# Side-chain replacements in a minibinder against a DUF1353 protein

The target was a DUF1353 domain-containing protein.

Target sequence: MEINRLNTSPIDDKYWEVLEEYSYETSKGLVVVPKGFRTDYASVPKIFRNIINTYGKHGRAAVVHDWLYSSQCKIDITRAEADKIFLEIMVEWNVKKYKRLLMYYLVRMFGGSHFRKGD

Starting binder: NEEEKKEEKELALKIINIMKKDLEEGDDEELLMIYGDEASEIAKEQGISKFEAVRKFANMTIAFFEKKIAEMQ

Here is the predicted structure of the unmutated complex.
């Protein structure tokens, strides 16, 4: 459940910056994304790039997911749990079924090299 | 690990089945509503209609996942 409004600004073609602390209540507890956190997505095949780069309803899921993947995040969770939270948030915001399953697959398939790697 | 590979295969098959069913049952307008946003880059790059691009996007996505499943053996 979203606690406050997500406030982000683009830095460049790849990164967005969180402008105000963002809190989201998840199945693993409260997630607090700090002001100044910069989000991107893992490299994905070209044919799926538009899905990952879309803003709007699932941008919340992306910000929370990127934070959970960061070595700065101290929440004790597995990558599988972080990826499930990504899917949970997309369901809460009514992301289309094929799209949320596709995005979930992409993080399951390609996210392992990015999880809790030295930032 | 083996459990993660099993989950990945199951998700890939689920996506394939959804898209194949949509291609079998959907008319052009229904497919445009489902996949049009995702296909718009293809339509622009290849100079084809959005109706053509949505079928191309769905088939390319199916092929991608079928290849991934074959690679998992």
């Amino acid at each position: 459940m979203e606690i406050n409004r997500l406030n982000t600004s683009p830095i460049d073609d790849k990164y967005w910056e969180v402008l105000e602390e963002y809190s989201y209540e998840t199945s693993k507890g409260l997630v607090v994304v700090p002001k100044g956190f910069r989000t991107d997505y893992a490299s994905v095949p070209k044919i799926f790039r538009n899905i990952i780069n879309t803003y709007g309803k699932h941008g919340r899921a992306a910000v929370v997911h990127d934070w959970l993947y960061s070595s700065q995040c101290k929440i004790d969770i597995t990558r599988a749990e972080a990826d499930k939270i990504f899917l949970e948030i997309m369901v809460e915001w009514n992301v289309k079924k094929y799209k949320r399953l596709l995005m979930y697959y992409l993080v399951r398939m390609f996210g392992g090299s990015h999880f809790r790697k030295g930032d | 690990n083996e459990e993660e590979k099993k989950e990945e295969k199951e998700l890939a098959l689920k996506i394939i089945n959804i898209m194949k069913k949509d291609l079998e049952e959907g008319d052009d307008e229904e497919l445009l509503m489902i996949y049009g946003d995702e296909a718009s880059e293809i339509a622009k790059e290849q100079g084809i209609s959005k109706f053509e691009a949505v079928r191309k996007f769905a088939n390319m996505t199916i092929a991608f996942f079928e290849k991934k499943i074959a690679e998992m053996q």

All structures and binding outcomes described here were computed by a structure prediction model, and none was measured experimentally.

## Contacts across the three binder helices

The first variant carried T61S in helix 3, where the binder's Thr61 rested against target Phe48. With this replacement, the predicted complex stayed about as strong as before, so the starting design remained the incumbent, the best design so far. Ser61 still reached Phe48, and despite small contact shifts elsewhere, threonine's methyl group seemed dispensable.

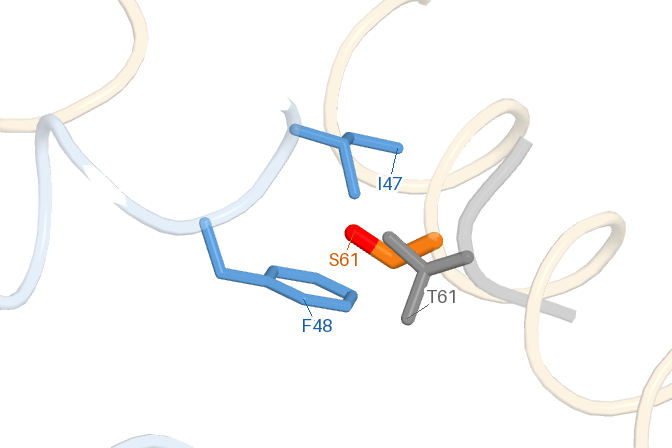
T61S near target Ile47 and Phe48, with the old side chain gray, the new one orange and target residues blue. In every panel, a dashed line is a polar contact in that particular model; the text goes by what most predictions agree on, which may be fewer bonds.

L11E put a charge in helix 1, where Leu11 lay against target Tyr104 and Tyr105. Compared with the incumbent, its predicted binding was far worse. The model could not place the binder reliably, plausibly because a carboxylate is costly to bury against aromatic rings.

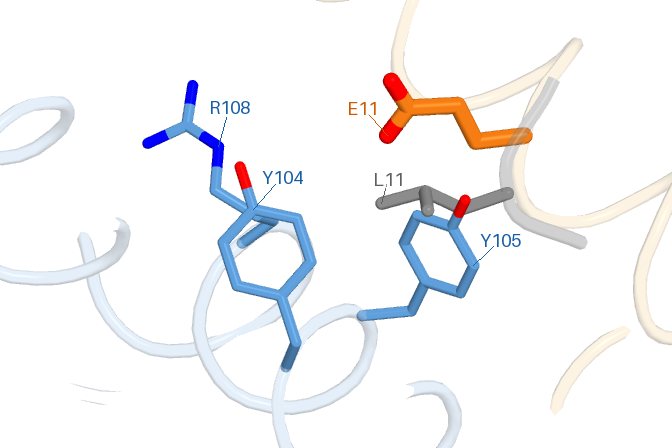
L11E beside target Tyr104, Tyr105 and Arg108.

I34A shortened Ile34 in helix 2, which touched target Tyr98 and hydrogen-bonded to it through the backbone. Adding it was expected to make little difference to binding, and it was not kept. The Ala34 backbone bonded to target Lys96 instead, suggesting that the larger side chain contributed little.

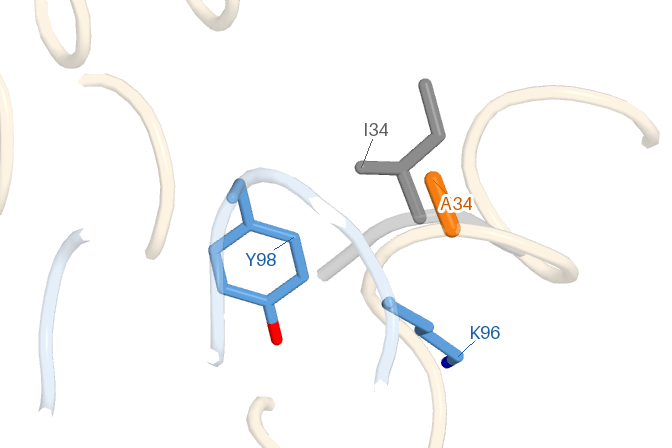
I34A with target Lys96 and Tyr98.

Y35W enlarged the binder's Tyr35, another neighbor of target Tyr98. Owing to this replacement, the modelled complex weakened. No dependable arrangement emerged, so crowding by the larger ring was only a possible explanation.

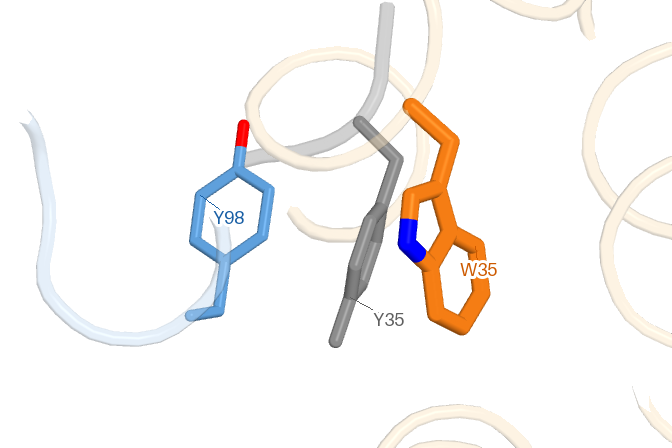
Y35W next to target Tyr98.

## Around target Tyr105 and Met109

K68W replaced Lys68 in helix 3, which leaned on target Met109. Set against the incumbent, the variant was predicted to bind worse. Its placement was uncertain; perhaps a rigid indole could not fit where the flexible lysine had.

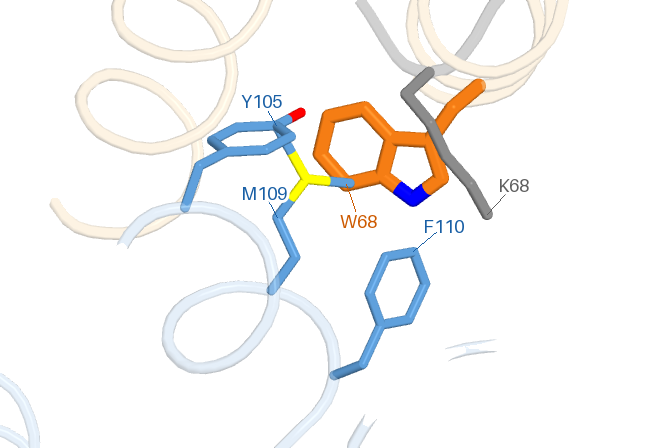
K68W near target Tyr105, Met109 and Phe110.

A12M lengthened Ala12 in helix 1, whose methyl group met target Tyr105. Adding it was expected to make binding far weaker. The model settled on no convincing complex, and a likely reason was that this close approach left room only for a small residue.

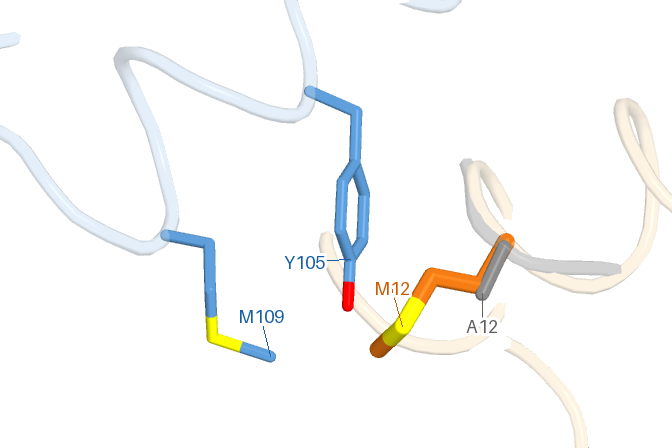
A12M laid onto the earlier design's pose, with target Tyr105 and Met109.

F65Y added a hydroxyl to Phe65 in helix 3, which sat against target Leu102 and Tyr105. As a result, the predicted complex weakened greatly. No reliable binding geometry remained, possibly because the hydroxyl brought bulk and polarity into a snug, oily site.

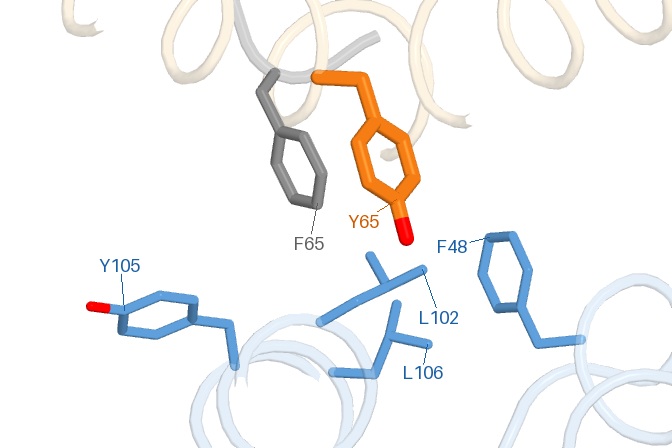
F65Y among target Phe48, Leu102, Tyr105 and Leu106.

E8I exchanged Glu8 in helix 1, which touched target Met109, for a branched hydrophobic residue. Its computed binding was judged better, and this variant became the incumbent. Ile8 contacted target Tyr105 and Arg108 as well as Met109, probably covering that largely nonpolar patch without the cost of stripping water from a charge.

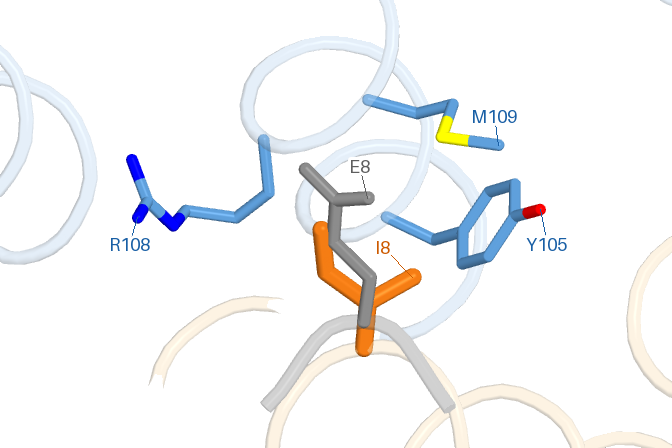
E8I with target Tyr105, Arg108 and Met109.

## The target helix from Lys97 to Arg108

E38A, made on top of E8I, trimmed Glu38 in helix 2, which touched target Ile51 and Tyr98, hydrogen-bonded to Tyr98 and formed a salt bridge with Lys99. The replacement was expected to leave binding about the same and was not carried forward. Ala38 retained only Ile51, but binder Asp37 apparently compensated, bonding to target Tyr98 and pairing with Lys96 and Lys99.

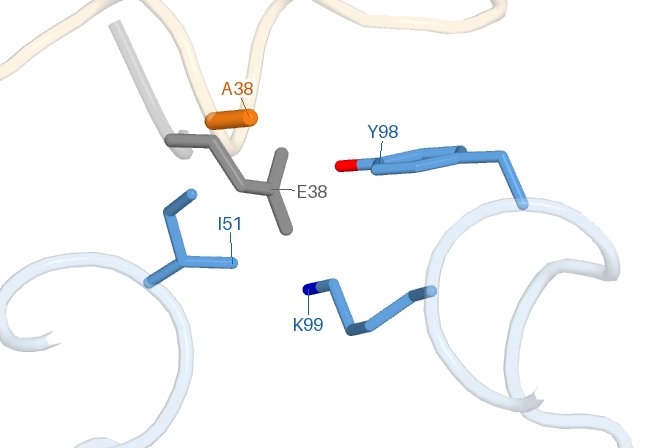
E38A near target Ile51, Tyr98 and Lys99.

K14E reversed the charge of Lys14 in helix 1, which lay on target Leu101 close to the likewise positive Lys97. Owing to this reversal, the predicted complex strengthened, making E8I+K14E the incumbent. Glu14 kept the Leu101 contact and formed a salt bridge with Lys97, while binder Glu38 also settled against target Lys99. Turning repulsion into attraction was the likely benefit.

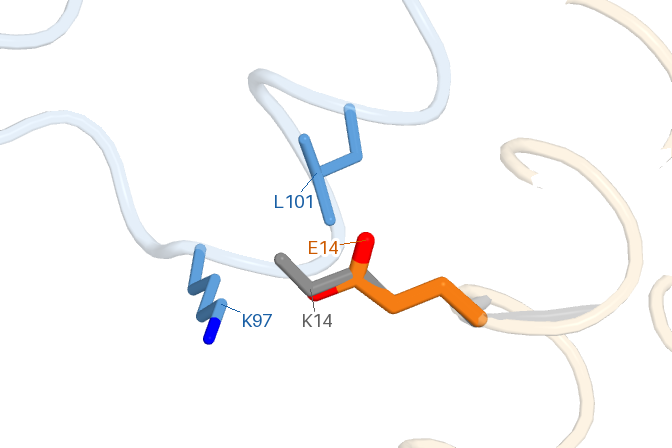
K14E beside target Lys97 and Leu101.

L11M altered the binder's Leu11, which by then touched target Leu101, Tyr104 and Tyr105. Compared with the incumbent, its modelled binding was worse. Met11 reached all three, although binder Glu7 lost its salt bridge to target Arg108. Branched leucine may simply have fitted better than flexible methionine.

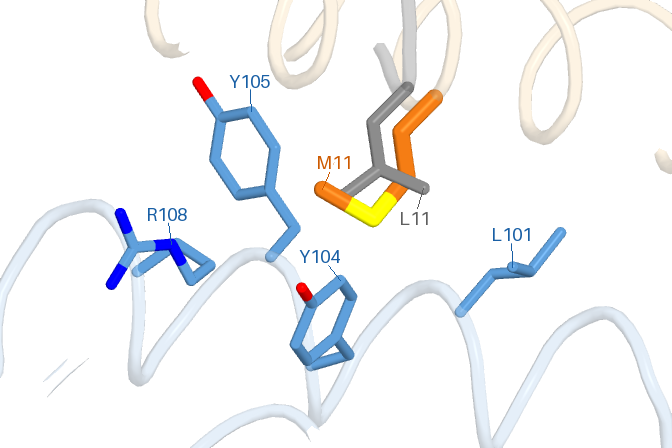
L11M with target Leu101, Tyr104, Tyr105 and Arg108.

Y35I removed the ring that binder Tyr35 presented to target Tyr98. Introducing it was expected to make binding much weaker. Ile35 still touched Tyr98, and new contacts appeared elsewhere, but binder Ile8 left target Arg108 and binder Met33 lost its backbone hydrogen bond to target Lys96. The different shape may have shifted how the binder sat.

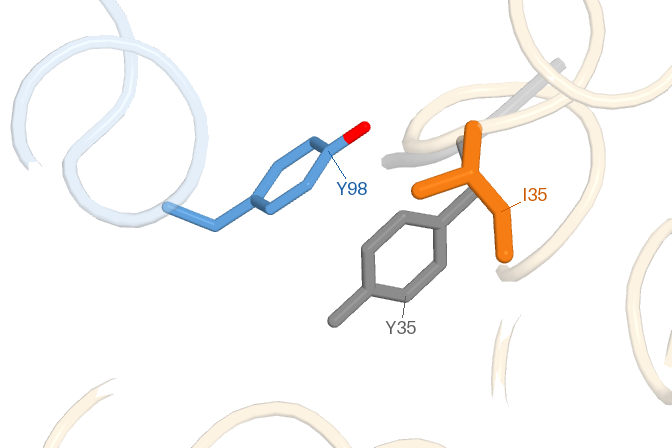
Y35I beside target Tyr98.

E38F put a ring in place of binder Glu38, which contacted target Ile51 and made polar bonds to Tyr98 and Lys99. With this replacement, the computed complex weakened. Phe38 touched all three without those bonds, though the backbone of binder Ile34 gained one to Tyr98. Since alanine had been tolerated, the likely trouble was added bulk, or the absence of compensation from binder Asp37.

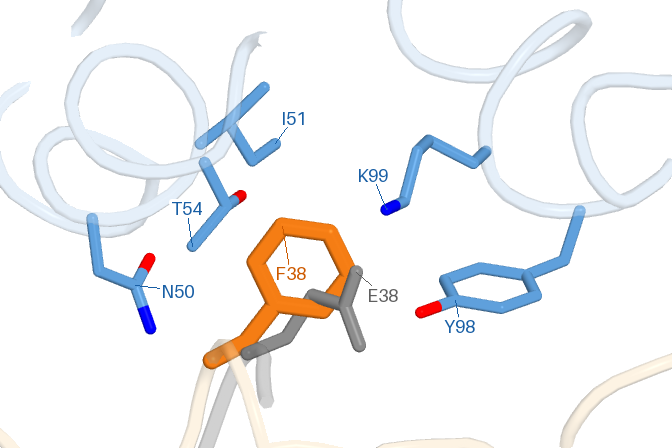
E38F among target Asn50, Ile51, Thr54, Tyr98 and Lys99.

Y35H offered target Tyr98 a smaller, more polar ring than binder Tyr35. Against the incumbent, its predicted binding was judged worse. His35 kept the contact and added a hydrogen bond, and binder Phe57 reached target Phe48, so the contacts did not explain the decline.

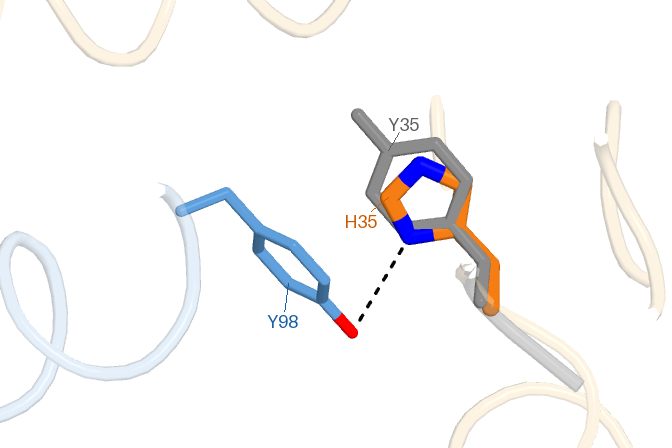
Y35H with target Tyr98.

## Around target Tyr104 and Leu102

E7L replaced Glu7 in helix 1, which hydrogen-bonded to target Tyr104 and paired with Arg108. Adding it was expected to weaken binding. Leu7 found no lasting partner, although binder Glu41 gained a contact with target Asn50. The replacement seemingly gave up polar bonds without supplying packing of its own.

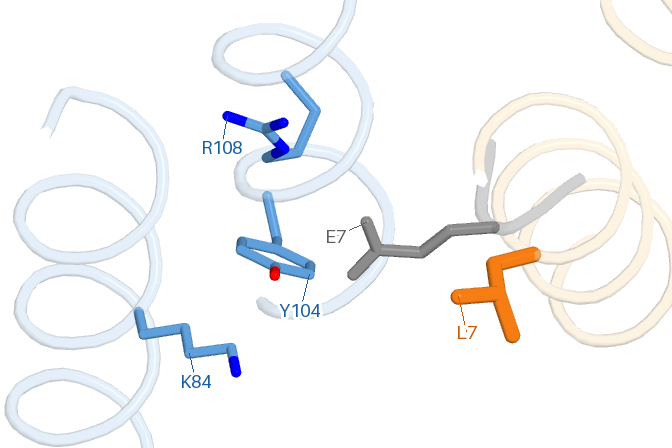
E7L near target Lys84, Tyr104 and Arg108.

F65L shrank the binder's Phe65, which faced target Leu102 and Tyr105. Owing to this replacement, the modelled complex strengthened, and E8I+K14E+F65L became the incumbent. Leu65 held only Tyr105, but binder Thr61 took up Leu102 and binder Ile15 reached Tyr105. Binder Glu41 also met target Asn50. The smaller residue may have let its neighbors settle closer, outweighing the loss of both polar bonds from binder Glu7.

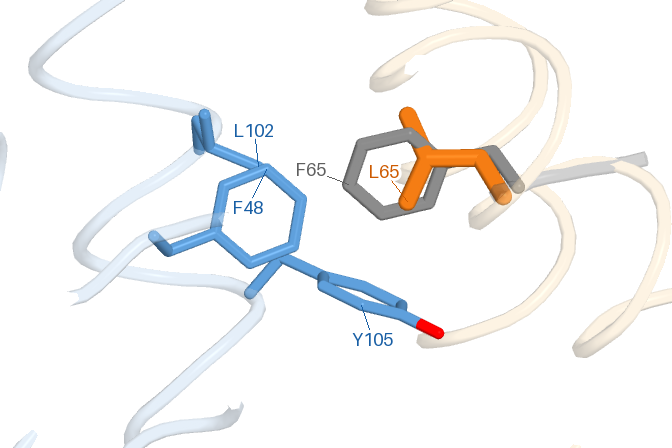
F65L with target Phe48, Leu102 and Tyr105.

L11Y placed an aromatic ring where binder Leu11 touched target Leu101, Tyr104 and Tyr105. The variant was predicted to bind worse than the incumbent. Tyr11 lost Tyr105, even as binder Glu7 regained its hydrogen bond to Tyr104, again suggesting a site suited to leucine's shape.

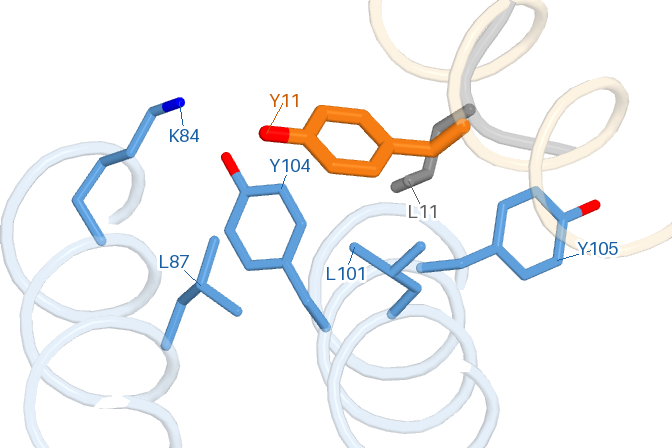
L11Y among target Lys84, Leu87, Leu101, Tyr104 and Tyr105.

## The whole interface

The best design overall was E8I+K14E+F65L, which had a confidently modelled interface and was predicted to bind far better than the start.

Final binder: NEEEKKEIKELALEIINIMKKDLEEGDDEELLMIYGDEASEIAKEQGISKFEAVRKFANMTIAFLEKKIAEMQ

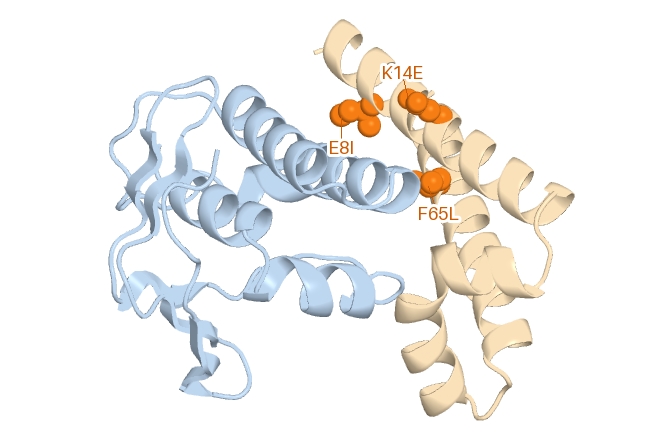
The final complex, with the target pale blue, the binder pale orange and the side chains changed by E8I+K14E+F65L as orange spheres.

The predictions favored a closely fitted hydrophobic center around target Tyr105, formed by the binder's branched Ile8, Leu11 and Leu65 and its small Ala12. Beside it, they favored binder Tyr35 against target Tyr98 and an acidic residue at binder position 14 opposite target Lys97. On the binder, glutamate was also preferred to leucine at position 7 and to phenylalanine at 38, whereas alanine at 34 or 38 and serine at 61 were tolerated.

The predictions argued against extra bulk at binder positions 12, 38 and 68, a hydroxyl-bearing ring at 65, and every alternative tried for Leu11 and Tyr35, above all a negative charge at 11 or loss of the ring at 35.